# Mutating a minibinder against acyl-CoA-binding protein

Target, acyl-CoA-binding protein: MSDQSAFERARAESQSLPSKPDNMTLLKLYSLYKQGSEGDVTAERPGGFDFVGAAKYDAWAALKGKPQAEAQGEYVALVEQLKGG

Starting binder, 93 residues: SNEDDELEDRLDLAVFRLLPIGFEALVRAVRKGASLGAIRKIFEGVIREIEKRAPDEPAFFLQRFRNDMVASGMPEEVIRLYERLMKEALARQ

Predicted structure:
């Protein structure tokens, strides 16, 4: 299980990664952080012209049902991988 | 909160800003009953812009455009036309 302090540390580290992740990875980081901090998405998918909002919603919604502790662990692991670890 | 702003700052917003332009053209064409040939030209333009502006990640944006077409309830024949063009574009990546 992920440690809450490790989750908070990974969040800070995700802002100073050695290279810019691609858009798919950025959305994965976003979705795991949202699932780990808030649980399942409860808002509705934004309208069809909001491509950024739709991408964010789709990435988070794909994690529906994932326990927060598991999402936190996956977030920490992904950040460590991106650091080169 | 702050995580939403940071994501948008890190995404390739140039390509995301172009997708709505093509999507609006598509919606207008479908609403007016344009031919599949006219709609094909819209798709070819969208795909060309994605390939030009996102050479490192074209598949991501090609799929984003498809996803929003599906979520918006576009006619099945219009979606199938896009899927054929998307598959051809992916094959040449």
């Amino acid at each position: 299980m992920s440690d809450q302090s490790a989750f908070e540390r990974a969040r800070a580290e995700s802002q100073s990664l050695p290279s810019k992740p691609d858009n798919m990875t950025l959305l994965k980081l976003y979705s795991l952080y949202k699932q780990g901090s808030e649980g399942d998405v409860t808002a509705e998918r934004p309208g069809g012209f909001d491509f950024v909002g739709a991408a964010k919603y789709d990435a988070w919604a794909a994690l529906k049902g994932k326990p927060q502790a598991e999402a936190q662990g996956e977030y920490v692991a992904l950040v460590e991988q991106l650091k080169g670890g | 909160s702050n995580e939403d702003d940071e994501l948008e700052d890190r995404l390739d917003l140039a390509v995301f800003r172009l997708l709505p332009i093509g999507f609006e053209a598509l919606v207008r064409a479908v609403r007016k009953g344009a031919s599949l040939g006219a709609i094909r030209k819209i798709f070819e333009g969208v795909i060309r812009e994605i390939e030009k502006r996102a050479p490192d990640e074209p598949a991501f944006f090609l799929q984003r455009f498809r996803n929003d077409m599906v979520a918006s309830g576009m006619p099945e024949e219009v979606i199938r036309l896009y899927e054929r063009l998307m598959k051809e574009a992916l094959a040449r990546q």

The site on the target is mostly helical. Its hydrophobic residues include Met24, Leu26, Leu27, Phe49, Phe51 and Val52, while Arg11, Lys20, Asn23, Lys34, Arg45 and Lys56 offer charged or polar partners.

All structures and binding outcomes here are computed estimates, and none has been measured. Each trial mutates the working design, the best so far, and is compared with it.

## Trial 1: P20R

Q: Binder Pro20, in helix 2, rests against target Phe51. What does P20R do to predicted affinity?

A: It raises it, and P20R is kept. Arginine touches target Phe49 as well as Phe51, probably because its long side chain can span both rings.

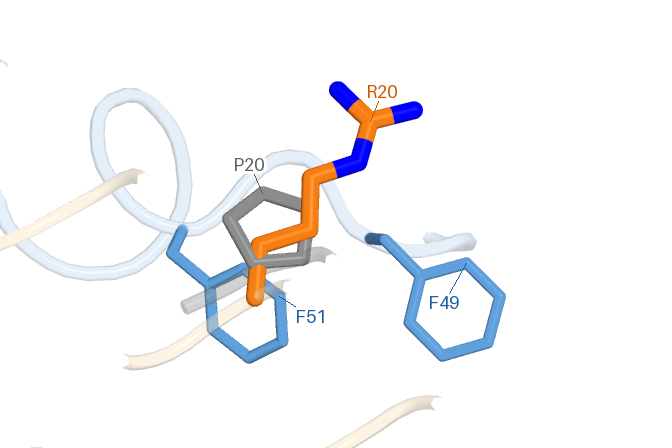
P20R beside target Phe49 and Phe51, with the old side chain gray, the new one orange and target residues blue. Here and below, any dashes link polar atoms that lie close in one sampled model; the text follows the consensus of the predictions, so the two can differ.

## Trial 2: F23P

Q: Binder Phe23, in helix 2, contacts target Phe49 and Phe51. Is F23P favourable or unfavourable for predicted binding?

A: Strongly unfavourable. The binder cannot be placed reliably. Proline removes the aromatic ring and may distort the helix.

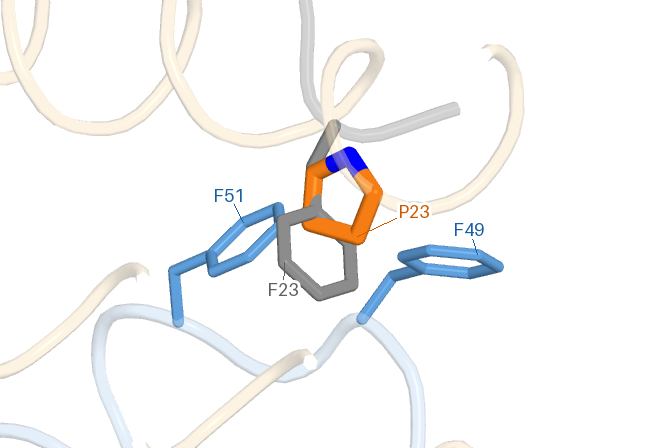
F23P with target Phe49 and Phe51.

## Trial 3: F16L

Q: Binder Phe16, also in helix 2, covers target Phe51, Val52 and Ala55. Could you say whether F16L helps modelled binding?

A: No, it hurts greatly. Leucine keeps the first two contacts but misses target Ala55, suggesting it is too small for this space.

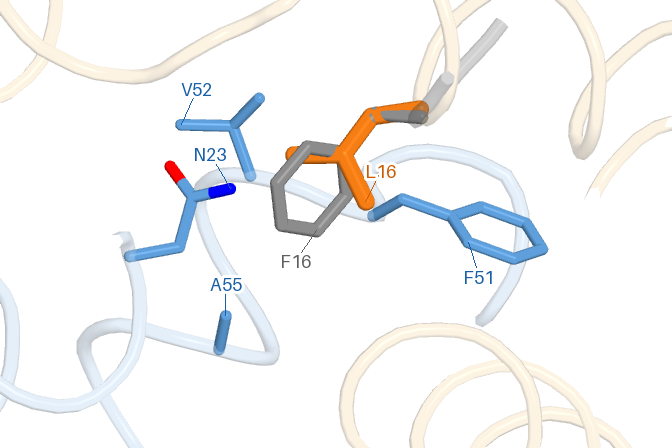
F16L with target Asn23, Phe51, Val52 and Ala55.

## Trial 4: R10F

Q: Binder Arg10, in helix 1, hydrogen-bonds to the target's Ser14 backbone and contacts its Lys20 and Leu26. How does R10F affect predicted affinity?

A: It lowers it sharply. Phenylalanine retains the other contacts but cannot bond to target Ser14, a likely cost. Binder Glu3 also loses its salt bridge to target Lys34.

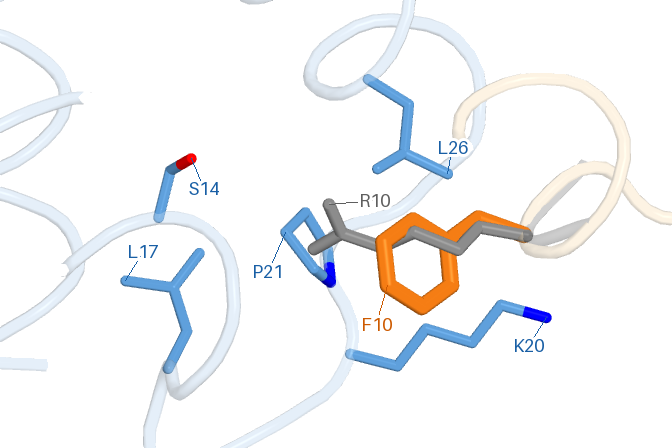
R10F with target Ser14, Lys20 and Leu26.

## Trial 5: E3D and E8G

Q: In helix 1, binder Glu3 and Glu8 form salt bridges with target Lys34 and Lys56, respectively. Is E3D with E8G favourable for predicted binding?

A: It is very unfavourable. Both bridges vanish, and the new residues only graze the target. Shorter reach and a glycine-loosened helix could each contribute.

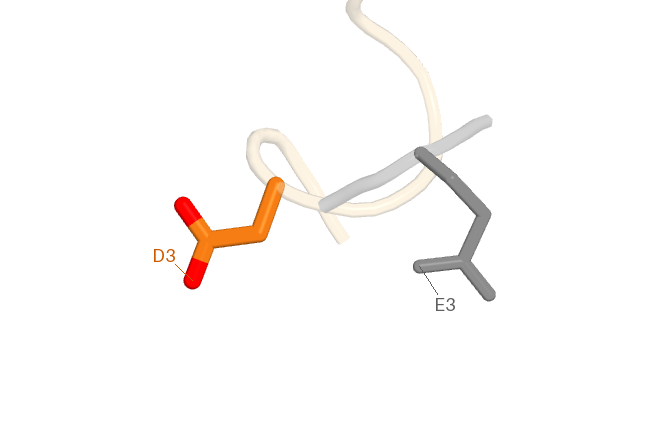
E3D, with the old binder laid onto the new pose.

## Trial 6: N2Y

Q: Binder Asn2, in helix 1, only brushes target Arg11. Would you expect N2Y to help binding?

A: No, predicted binding weakens. Tyrosine settles against target Arg11, but binder Glu3 loses its bridge to target Lys34, which may outweigh the gain.

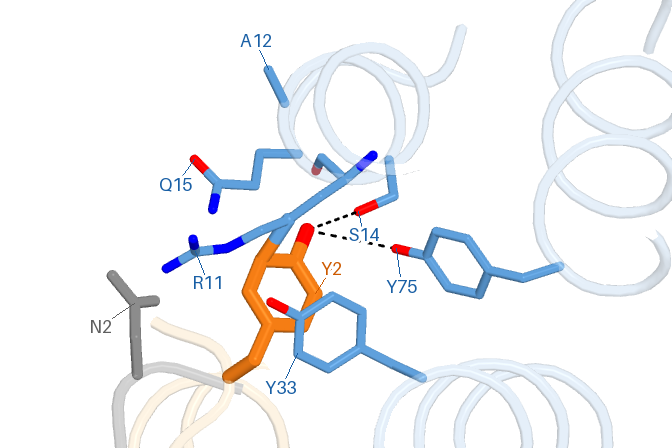
N2Y near target Arg11, Gln15 and Tyr33, with the old binder overlaid on the new pose.

## Trial 7: E57Y

Q: Binder Glu57, in a loop near target Asp22, hydrogen-bonds to target Asn23 and the backbone of Asn23 and Met24. What does E57Y do to computed affinity?

A: It lowers it. Tyrosine simply leans on target Met24, apparently a poor exchange for those hydrogen bonds.

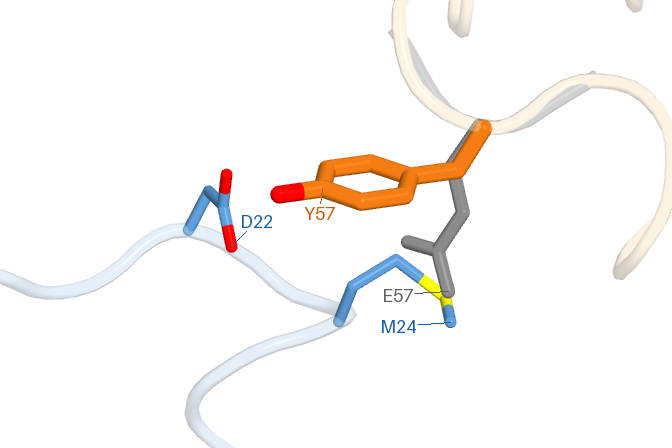
E57Y near target Asp22 and Met24, with the old binder overlaid on the new pose.

## Trial 8: R20I

Q: Binder Arg20 lies across target Phe49 and Phe51. Is R20I favourable or unfavourable for modelled binding?

A: Unfavourable. Like the original proline, isoleucine reaches only target Phe51, so length seems more useful here than hydrophobicity alone.

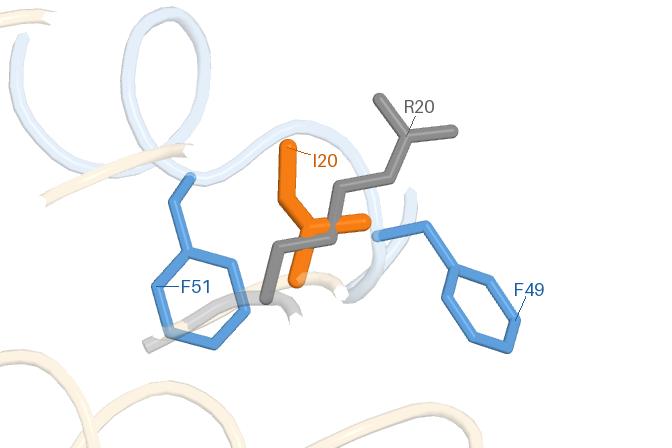
R20I with target Phe49 and Phe51.

## Trial 9: E24K

Q: Binder Glu24, in helix 2, touches target Phe49. Could you say whether E24K benefits predicted binding?

A: Yes, it does, and E24K joins the working design. Lysine touches the same ring, so the contacts do not explain the gain.

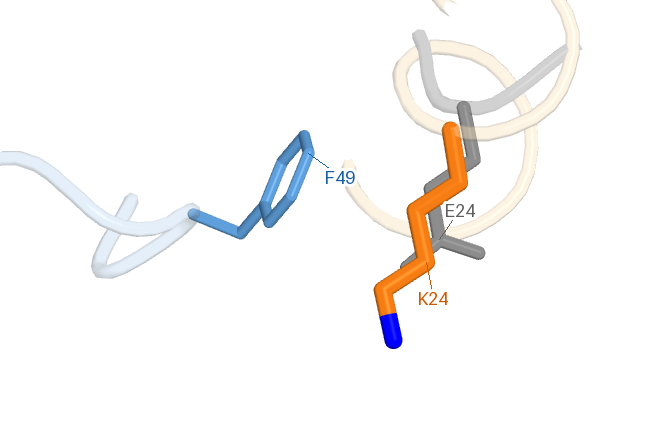
E24K with target Phe49.

## Trial 10: E57D

Q: Binder Glu57 still hydrogen-bonds to target Asn23 and Met24. How does the conservative E57D affect predicted affinity?

A: It lowers it greatly. Aspartate loses the bonds yet stays near the negative target Asp22. As with tyrosine, the likely problem is that no carboxylate reaches the target's backbone.

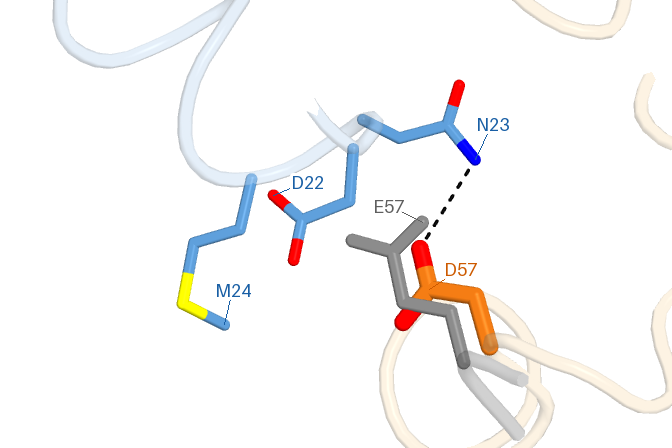
E57D with target Asp22, Asn23 and Met24.

## Trial 11: E3L and F16L

Q: Binder Glu3 contacts target Tyr30, Tyr33 and Lys34, while binder Phe16 covers target Phe51, Val52 and Ala55. Is E3L with F16L favourable for computed binding?

A: It is highly unfavourable. Binder Leu3 keeps the packing without the salt bridge, and Leu16 touches only target Val52. F16L was damaging alone, so the share due to E3L is unclear.

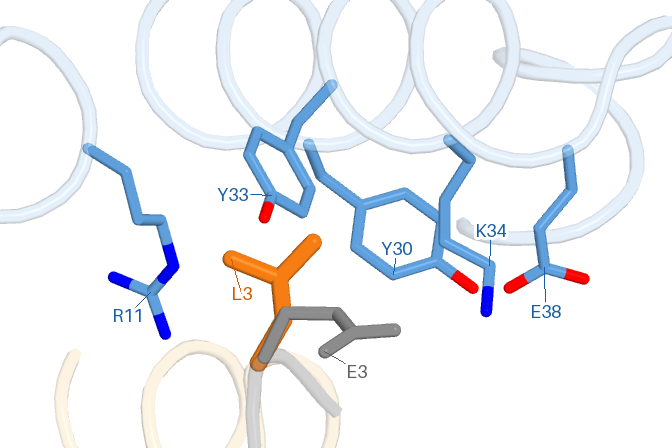
E3L with target Tyr30, Tyr33 and Lys34.

## Trial 12: L11W

Q: Binder Leu11, in a loop, sits against target Asn23 and Leu26. Would you call L11W helpful for predicted binding?

A: No, it is harmful. Tryptophan hydrogen-bonds to target Asn23 and additionally reaches Leu27, Val52 and Ala55. However, binder Glu3 parts from target Lys34, perhaps because the added bulk nudges helix 1.

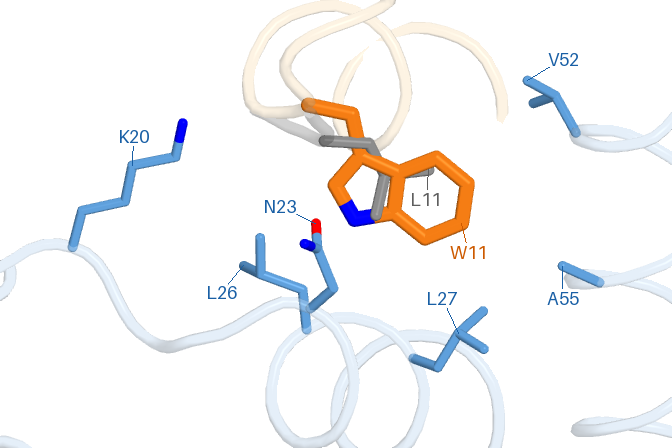
L11W with target Asn23, Leu26, Leu27, Val52 and Ala55.

## Trial 13: E8Y and L11K

Q: Binder Glu8 meets target Val52 and Lys56, and binder Leu11 meets target Asn23 and Leu26. What do E8Y and L11K do to modelled affinity?

A: They lower it steeply. The binder shifts, its Tyr8 hydrogen-bonding to target Ser14 and Tyr75 while its Lys11 finds no lasting partner. Either mutation could drive the rearrangement.

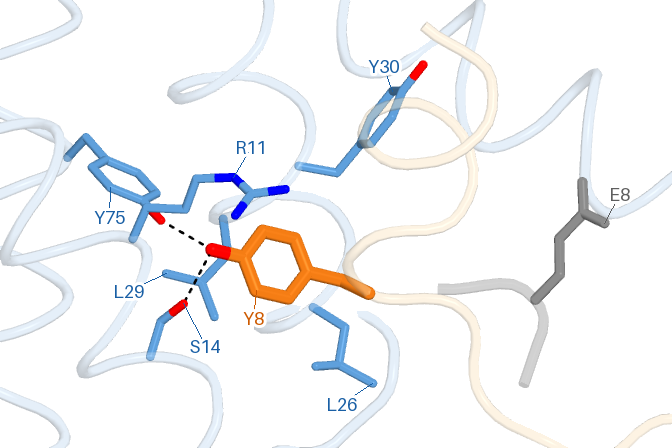
E8Y near target Ser14, Tyr30 and Tyr75, with the old binder overlaid on the new pose.

## Trial 14: E6N and D12N

Q: Binder Glu6, in helix 1, and Asp12, in a loop, form salt bridges with target Arg11 and Lys20, respectively. Is E6N with D12N favourable or unfavourable for predicted binding?

A: Very unfavourable. Binder Asn6 hardly reaches the target, and Asn12 keeps only its backbone bond to target Asn23. Losing either charge pair could be responsible.

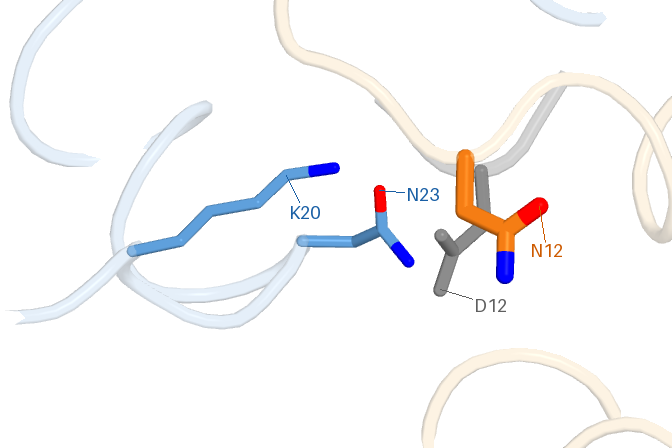
D12N with target Lys20 and Asn23.

## Trial 15: E8D and R64Y

Q: Binder Glu8 pairs with target Lys56, and binder Arg64, in helix 4, with target Asp58. Could you say whether E8D with R64Y helps computed binding?

A: No, it does much worse. No trustworthy arrangement of the complex emerges, so contacts cannot show which mutation is at fault.

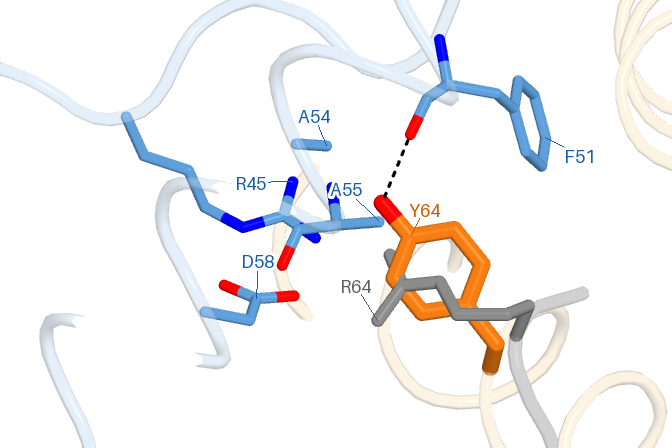
R64Y with target Arg45, Ala55 and Asp58.

## Trial 16: E6D and D68N

Q: Binder Glu6 pairs with target Arg11. Binder Asp68, in helix 4, pairs with target Arg45 and lies near target Asp58. What do E6D and D68N do to predicted affinity?

A: They raise it, and both are kept. Binder Asp6 retains its bridge and hydrogen-bonds to target Gln15. Binder Asn68 hydrogen-bonds to the target's Arg45 and Gly48 backbone. These bonds and reduced repulsion from target Asp58 may help, though neither mutation is tested alone.

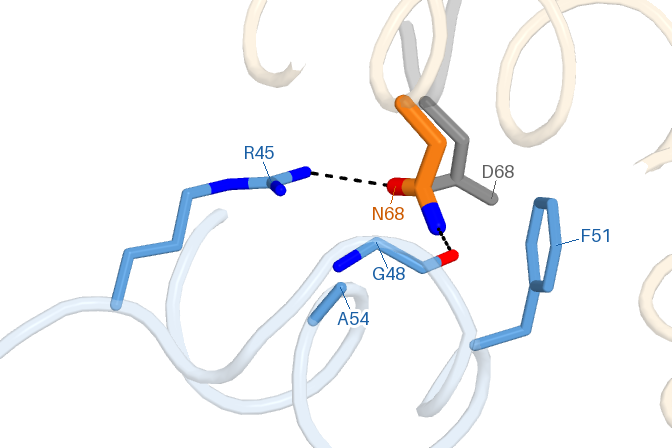
D68N with target Arg45, Gly48 and Phe51.

## Trial 17: S72D

Q: Binder Ser72, in helix 4, skims target Gly48. Is S72D favourable or unfavourable for modelled binding?

A: Neither; it looks neutral, and the working design keeps serine. Aspartate is just as peripheral, which may explain this, although binder Asp12 loses contacts with target Lys20 and Asn23.

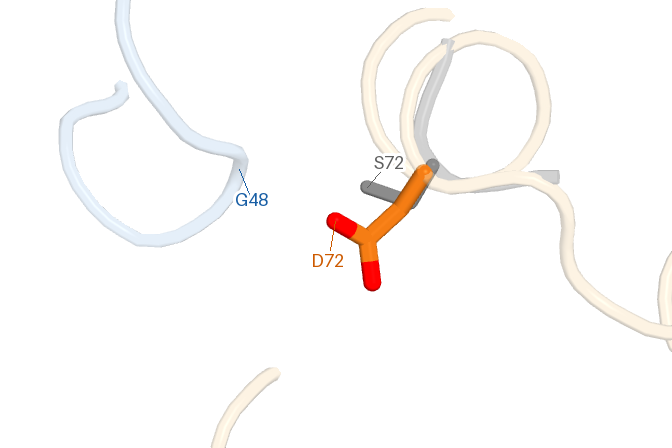
S72D with target Gly48.

## Trial 18: R64Q and N67R

Q: In helix 4, binder Arg64 now touches only target Ala55, and binder Asn67 grazes target Arg45 and Asp58. Would you expect R64Q with N67R to help binding?

A: No, predicted binding is far weaker. Local contacts look unchanged. Binder Asp12 loses bonds, but it also did with the neutral S72D, so the drop remains unexplained.

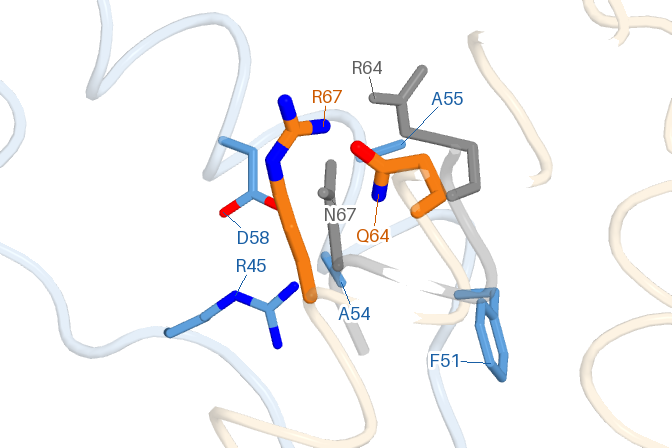
R64Q and N67R with target Arg45, Ala55 and Asp58.

## Trial 19: F60Y

Q: Binder Phe60, in helix 4, nestles against target Asn23, Met24 and Leu27. What does F60Y do to predicted affinity?

A: It lowers it. Tyrosine has the same neighbours, so contacts give no clear reason, though partly burying its hydroxyl may carry a cost.

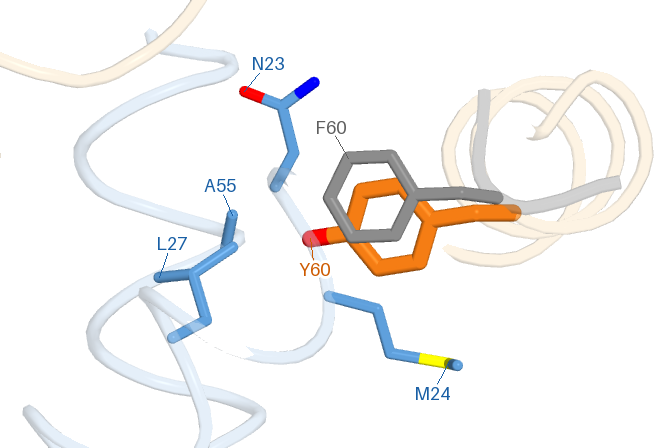
F60Y with target Asn23, Met24 and Leu27.

## What this target wants from a binder

The best design carries P20R, E24K, E6D and D68N, and is predicted to bind far better than the starting binder.

Final sequence: SNEDDDLEDRLDLAVFRLLRIGFKALVRAVRKGASLGAIRKIFEGVIREIEKRAPDEPAFFLQRFRNNMVASGMPEEVIRLYERLMKEALARQ

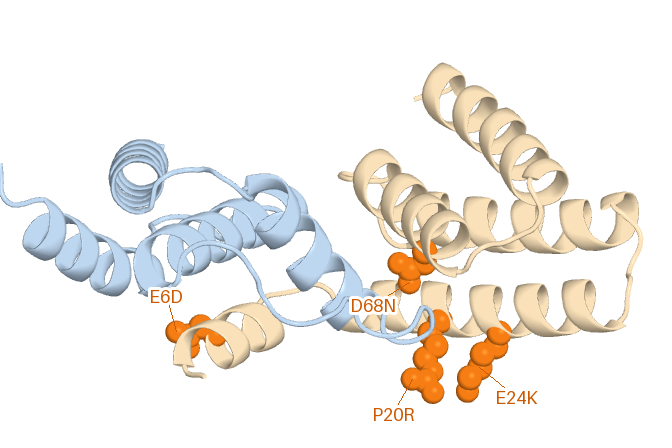
The final complex, with the target pale blue, the binder pale orange and the mutated side chains as orange spheres.

The predictions favour covering the target's Phe49, Phe51 and Val52 patch with phenylalanines at binder positions 16 and 23. Long, positive side chains suit positions 20 and 24, although binder Arg20 shows no steady contact in the final model. Around target Asn23, they favour binder Leu11, Phe60 and a full-length glutamate at position 57.

Along helix 1 and the following loop, the favoured design presents acids at positions 3, 4, 6, 8 and 12 to the target's Arg11, Lys20, Lys34 and Lys56, while binder Arg10 bonds to the target's backbone. Neutral Asn68 on the binder is favoured together with Asp6.

The predictions argue against proline at binder position 23, shorter side chains at 16 and 57, and new aromatic rings at 2, 10, 11 or 57. Extra contact in one place can come with a lost salt bridge in another, so judge each mutation across the whole interface.